# Reading the interface of a minibinder for an OmpA family protein

The target is an OmpA family protein from Olivibacter, possibly a single domain of it. All structures and effects on binding described here come from a predictive model, not from experiments.

Target sequence: MKKTAINLGLAALFSAATISTYSFANGNLIKKEITKSVKAKESFNNIEFGFDKATISRDFEAELDELVAVAKENGYAIKLSGHADAIGEYVYNWKLSKSRADQVKNYLVNKGVSASKIASTEFGDTKPIASNATSEGRKKNRRVEIEIVD

Starting design: MNLDVNDPADFKLIGKILAGIAQKVFHGEELTEEEREFLLEYSDRFAKRAGSEKTRAVLDEVLEKIQ

Predicted starting complex, target first:
């Protein structure tokens, strides 16, 4: 009788454990929704570079620091895409675009984003977003694009 | 494919193909036999025509990595 009741108590304990798990799941859900609310800021400006440079201008550090905070808080992955303007030839422009993406990746890693959360690639001068005929367009093309991936 | 590095259109095409090969090598991807043959045939000719130490350095690093 008591041993059979203990077995029924195990069934009740499974029910109580389910209730406890549900409470923990609810707490996690609330935490996730707050995190999701913070995720509303998912659009980041392109990081622009000087001619023939892969060094990150001080002007972009605030943007990148905000990216670090958002990515760490939400566990986001980041995709970086490096680009060059059309001045120069394809092989060097490919390498320059890679160097730009790598410098942004290094900045994020140095600020505490896990390297395994950052994928980088590069396109050389093959994907312009503005005219290469003007200095203003070339400035916009010398960039790293940032995509947040959940 | 029989391309002439002294022809401006061919020079640009060779450069684009070599950049794609360089990307694969630096990302640890395997080259096809055609890609490997293209690299070996055109890298020196392209670097000489480009006249750029930076371009030659990139192609030398690619060649070293595929050994």
């Amino acid at each position: 009788m008591k041993k059979t009741a203990i077995n029924l108590g195990l069934a009740a304990l499974f029910s109580a454990a389910t209730i406890s798990t549900y409470s923990f799941a609810n707490g996690n859900l609330i935490k996730k929704e707050i995190t999701k609310s913070v995720k509303a800021k998912e659009s980041f400006n392109n990081i622009e570079f000087g001619f023939d440079k892969a060094t990150i201008s001080r002007d972009f550090e605030a943007e990148l620091d905000e990216l670090v905070a958002v990515a760490k808080e939400n566990g986001y992955a980041i995709k970086l895409s490096g680009h060059a303007d059309a001045i120069g030839e394809y092989v060097y422009n490919w390498k320059l675009s890679k160097s730009r993406a790598d410098q942004v990746k290094n900045y994020l890693v140095n600020k505490g984003v896990s390297a395994s959360k950052i994928a980088s690639t590069e396109f050389g001068d093959t994907k312009p977003i503005a005219s290469n005929a003007t200095s203003e367009g070339r400035k916009k093309n010398r960039r790293v694009e940032i995509e947040i991936v959940d | 494919m029989n391309l002439d590095v002294n022809d401006p259109a061919d020079f640009k095409l060779i450069g684009k193909i070599l950049a794609g090969i360089a990307q694969k090598v630096f990302h640890g991807e395997e080259l096809t036999e055609e890609e490997r043959e293209f690299l070996l045939e055109y890298s020196d000719r392209f670097a000489k025509r480009a006249g750029s130490e930076k371009t030659r350095a990139v192609l030398d690093e690619v060649l070293e990595k595929i050994q």

The design is a three-helix minibinder of 67 residues. It sits against a target helix bearing Tyr90, Val91, Tyr92, Trp94, Lys95 and Lys98. Binder helix 1 covers the target's Tyr90, Val91, Trp94 and Lys98 and hydrogen-bonds to Thr121 and the strand residue Glu122. Helix 2 meets the target's Val91 and loop residue Glu89, while helix 3 adds packing and salt bridges to Asp52 and Lys95.

Each mutant carries substitutions in the binder and is compared with the incumbent, the best design so far.

## 1. p.Val58Leu

Val58, in binder helix 3, rests against the target's Val91, Trp94 and Lys95. With leucine, predicted binding is reduced. The model cannot place the mutant reliably; the longer side chain may crowd a space that valine already fills.

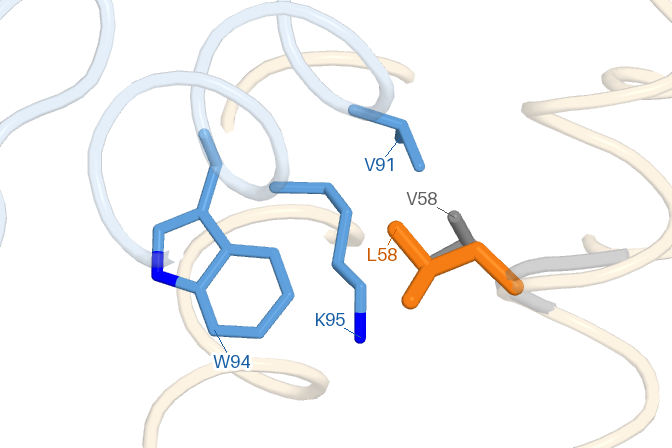
p.Val58Leu is overlaid on the earlier pose near Val91, Trp94 and Lys95, with the old side chain gray, the new one orange and target residues blue. Only one of the repeated predictions is pictured each time, with dashes for its possible hydrogen bonds; the discussion ignores those that don't recur across predictions.

## 2. p.Phe46Met

In helix 2, Phe46 lies against the target's Glu89 and Val91. The methionine mutant ranks far worse. Its position on the target is uncertain, and a flexible chain is probably a poor replacement for this rigid ring.

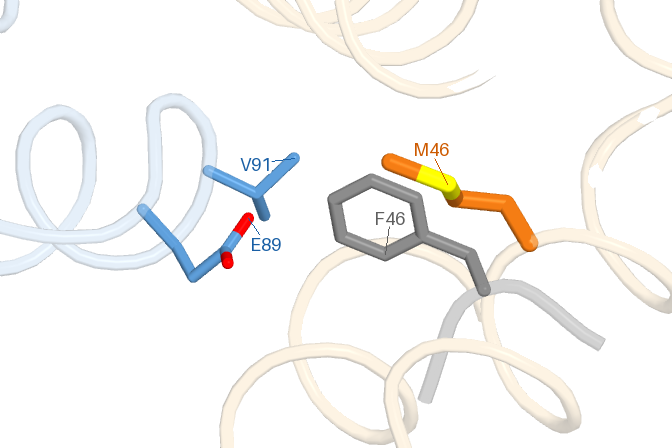
p.Phe46Met is shown with the target's Glu89 and Val91.

## 3. p.Glu61Lys

Glu61, in helix 3, forms a salt bridge with the target's Lys95. Reversing its charge is predicted to destabilize the complex greatly. No dependable pose emerges, plausibly because attraction becomes repulsion.

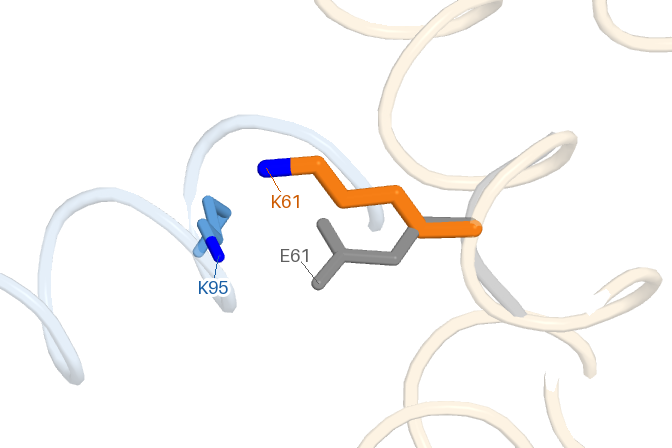
p.Glu61Lys is overlaid on the earlier pose beside the target's Lys95.

## 4. p.Ala19Phe

Ala19, in helix 1, nestles against the target's Tyr90, Val91 and Trp94. Phenylalanine underperforms in silico. The docking becomes doubtful, suggesting too little room for a ring where the helices meet.

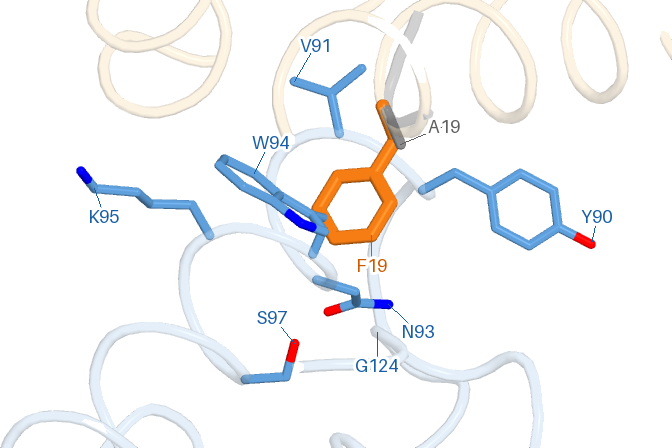
p.Ala19Phe is overlaid on the earlier pose among target residues including Tyr90, Val91 and Trp94.

## 5. p.Leu18Lys

Leu18, in helix 1, only grazes the target's Val91. The lysine mutant is far inferior by the score and has no clear placement. So faint a contact hardly explains this; leucine may instead support the binder's own core, where a charge would be costly.

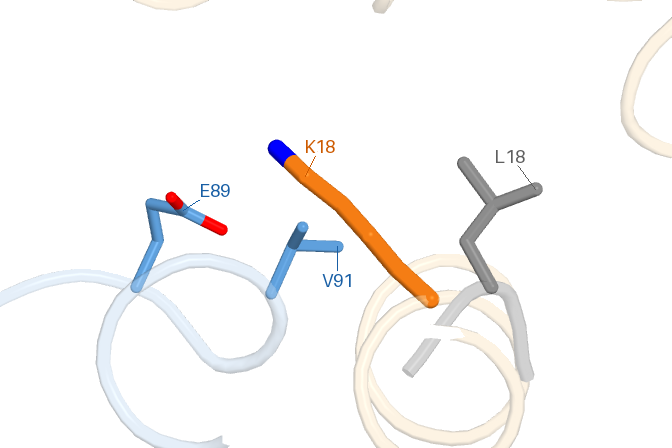
p.Leu18Lys is overlaid on the earlier pose near the target's Glu89 and Val91.

## 6. p.Phe26Val and p.Phe46Trp

Phe26, in helix 1, leans on the target's Trp94 and Lys98, while Phe46 meets Glu89 and Val91. Predicted binding is sharply reduced, and the pose is unresolved. Valine may cover too little surface and tryptophan may need too much room, but their effects cannot be separated.

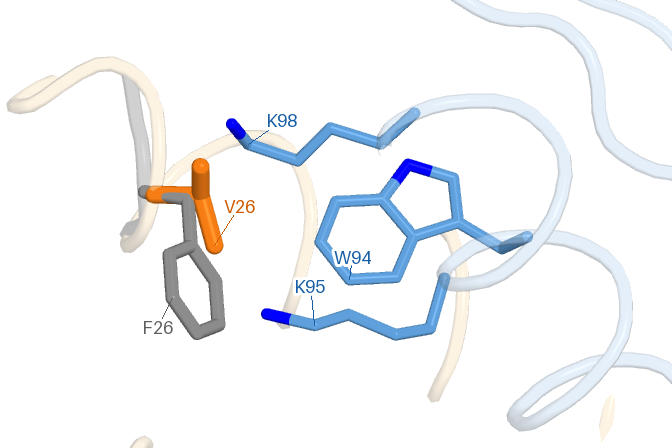
p.Phe26Val is overlaid on the earlier pose with the target's Trp94, Lys95 and Lys98.

## 7. p.Ala19Gly and p.Leu59Tyr

Ala19 touches the target's Tyr90, Val91 and Trp94, and Leu59, in helix 3, also touches Val91. This mutant ranks worse, without a trustworthy pose. Glycine removes a packing methyl and tends to loosen helices, while tyrosine adds bulk and polarity; either could be responsible.

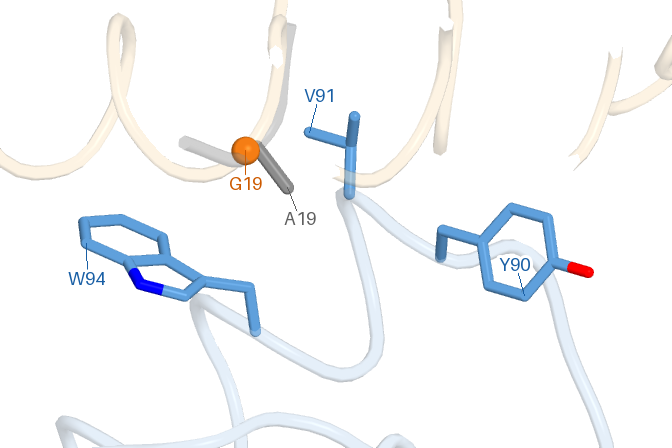
p.Ala19Gly is shown with the target's Tyr90, Val91 and Trp94.

## 8. p.Thr55Val

Thr55, in helix 3, hydrogen-bonds to the target's Glu89 and fits against both Glu89 and Val91. Valine is predicted to destabilize the complex, whose arrangement becomes uncertain. The two side chains are similar in shape, so the missing hydroxyl is the likely cause.

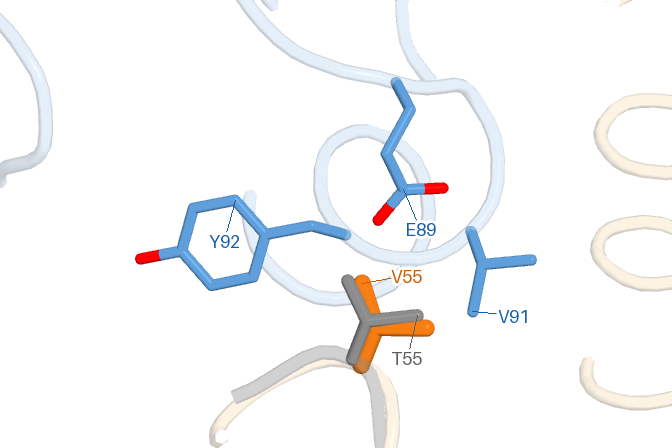
p.Thr55Val is overlaid on the earlier pose near the target's Glu89, Val91 and Tyr92.

## 9. p.Phe46Leu

Leucine replaces the helix 2 ring that meets the target's Glu89 and Val91. The mutant underperforms badly in silico and finds no convincing pose. Together with methionine, this suggests that the position needs phenylalanine's shape as well as hydrophobicity.

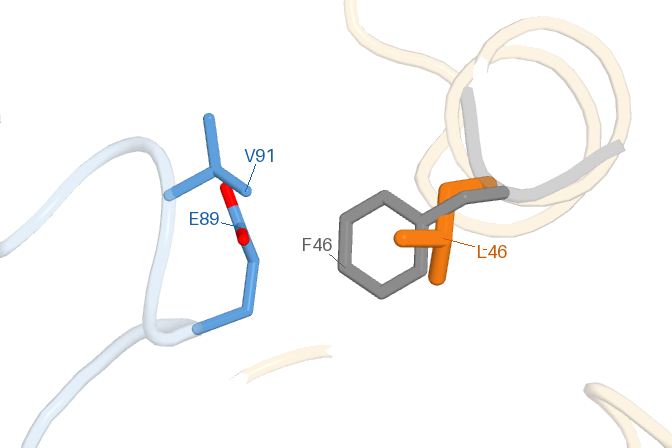
p.Phe46Leu is overlaid on the earlier pose beside the target's Glu89 and Val91.

## 10. p.Phe26Ile and p.Val58Gln

Both original residues contact the target's Trp94, with Phe26 also reaching Lys98 and Val58 reaching Val91 and Lys95. By the score, the pair is far inferior. The model settles on no reliable arrangement. Losing a ring or putting a longer, polar chain in a nonpolar spot could each do harm.

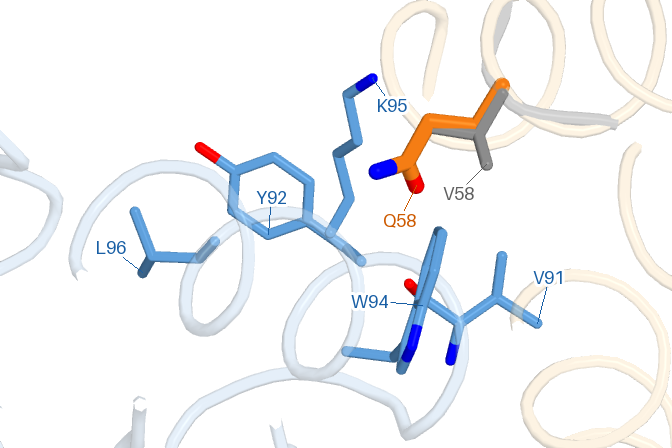
p.Val58Gln is overlaid on the earlier pose among target residues including Val91, Trp94 and Lys95.

## 11. p.Ala19Leu and p.Phe46Ile

Ala19 and Phe46 share the target's Val91, the former also touching Tyr90 and Trp94, the latter Glu89. Predicted binding is reduced, and the placement is doubtful. Crowding at position 19 and loss of the ring at 46 are both plausible causes.

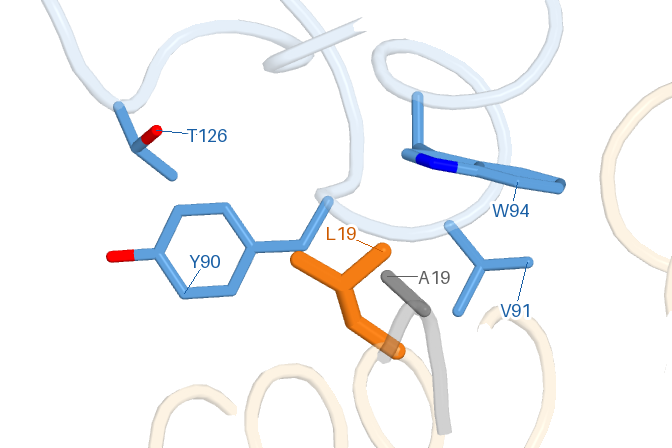
p.Ala19Leu is shown with the target's Tyr90, Val91, Trp94 and Thr126.

## 12. p.Ala19Glu

Glutamate replaces the methyl group facing the target's Tyr90, Val91 and Trp94. The mutant ranks worse and cannot be docked with confidence. Both length and charge seem ill suited to this tight, largely nonpolar spot.

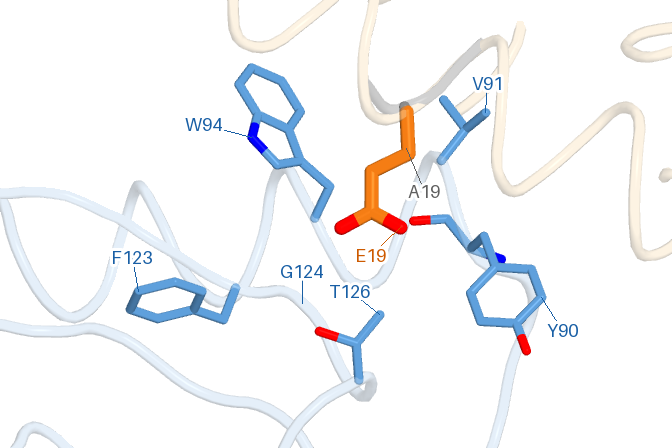
p.Ala19Glu is overlaid on the earlier pose among target residues including Tyr90, Val91 and Trp94.

## 13. p.Ala19Leu

Leucine now stands alone in place of Ala19, opposite the target's Tyr90, Val91 and Trp94. It underperforms in silico, again with an uncertain pose. Aromatic, acidic and aliphatic replacements all fall short, which points to size as the shared problem.

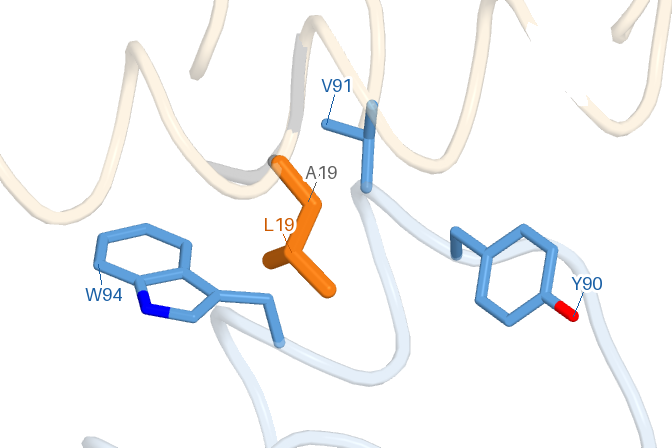
p.Ala19Leu is overlaid on the earlier pose with the target's Tyr90, Val91 and Trp94.

## 14. p.Phe11Tyr

Phe11, in helix 1, makes no consistent contact with the target. With tyrosine, predicted binding is improved, and this mutant replaces the starting design as the incumbent.

Tyr11 just brushes the target's Glu89. Elsewhere, binder Ala19 loses its packing on Tyr90, and Thr55 its packing on Glu89. The added hydroxyl may offer the carboxylate a polar partner, though these contacts alone do not explain the gain.

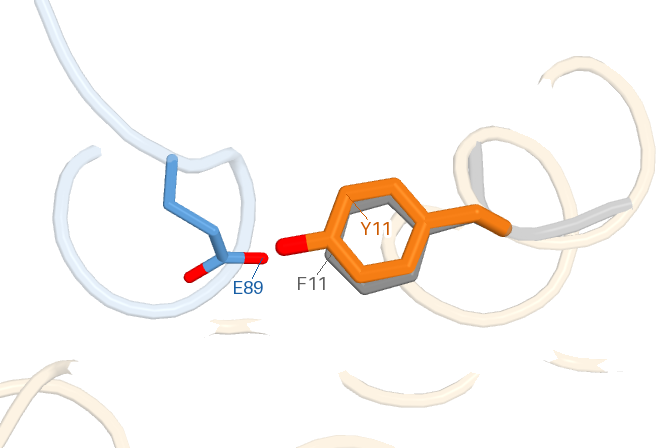
p.Phe11Tyr is shown near the target's Glu89, with the old binder overlaid on the new pose.

## 15. p.Gly15Asp

Gly15, in helix 1 of the Tyr11 incumbent, lightly touches the target's Glu89, Tyr90 and Val91. Aspartate is predicted to stabilize the complex greatly and is carried forward.

Asp15 packs against the target's Glu89 and Tyr90 and hydrogen-bonds to the backbone of Tyr90 and Val91. These two residues begin the target helix, where backbone NH groups typically lack partners. A short carboxylate probably caps that end, which would explain why an acid is welcome so near Glu89.

The surrounding contacts shift too. Binder Ala19 regains Tyr90 but leaves Trp94, Phe26 gains Lys95, and Lys54 packs against Asp52. Binder Gln23 loses its hydrogen bonds to Thr121 and the Glu122 backbone.

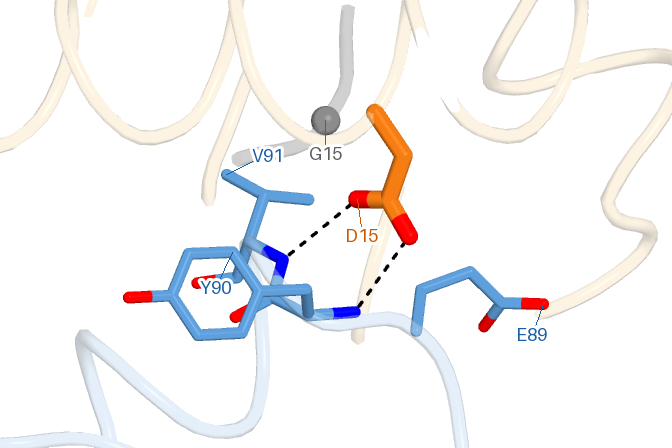
p.Gly15Asp is shown with the target's Glu89, Tyr90 and Val91.

## 16. p.Leu13Glu and p.Leu39Phe

Neither Leu13, in helix 1, nor Leu39, in helix 2, keeps contact with the target. The mutant outperforms the incumbent in silico, and both substitutions are kept.

The new residues also stay off the interface, although binder Leu59 picks up packing on the target's Val91. An indirect effect on the binder's surface or helix packing is possible, but neither substitution can be credited alone.

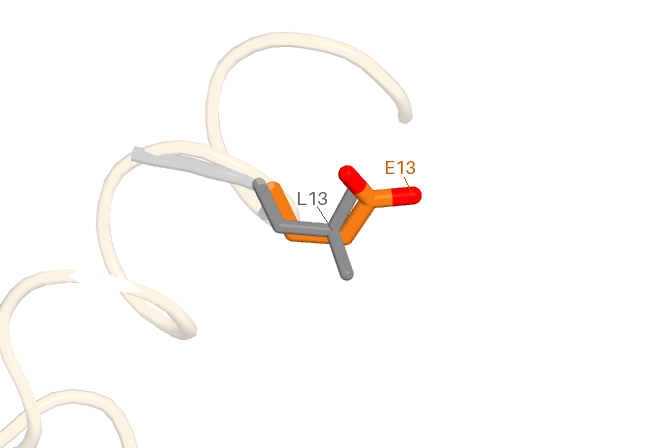
p.Leu13Glu is shown with no target residue close enough to draw.

## The resulting design

The best design combines p.Phe11Tyr, p.Leu13Glu, p.Gly15Asp and p.Leu39Phe. It ranks far better than the start, and its interface is predicted with confidence.

Final sequence: MNLDVNDPADYKEIDKILAGIAQKVFHGEELTEEEREFFLEYSDRFAKRAGSEKTRAVLDEVLEKIQ

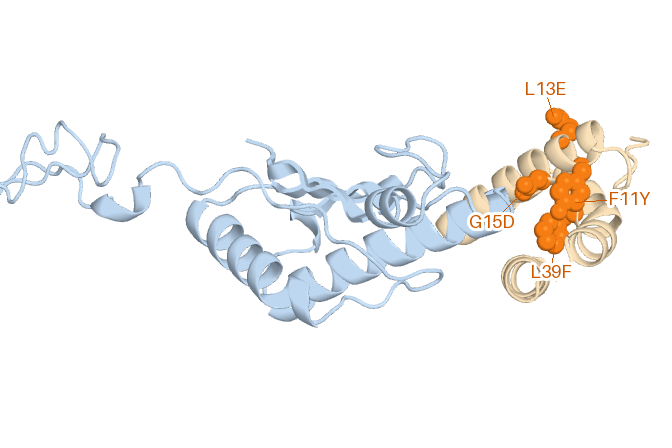
The whole complex is shown with the target pale blue, the binder pale orange and side chains that differ from the start as orange spheres.

## What this target wants

The predictions favor polar partners around the start of the target helix. Binder Asp15, the largest gain, engages the backbone of Tyr90 and Val91, while Tyr11 and Thr55 both hydrogen-bond to Glu89 in the final model.

Along that helix, they favor closely fitted nonpolar side chains on the binder: small Ala19 against Tyr90 and Val91, compact Val58 against Tyr92 and Lys95, and the Phe46 ring by Glu89. Phe26 covers the target's Trp94, Lys95 and Lys98, and Leu59 meets Val91, though neither was changed alone. Binder Gln23 on Trp94, His27 with Glu122 and Lys54 with Asp52 also contribute contacts but were never varied.

The predictions disfavor enlarging binder position 19 or 58, replacing Phe46, removing the Thr55 hydroxyl, and placing lysine at 18 or 61.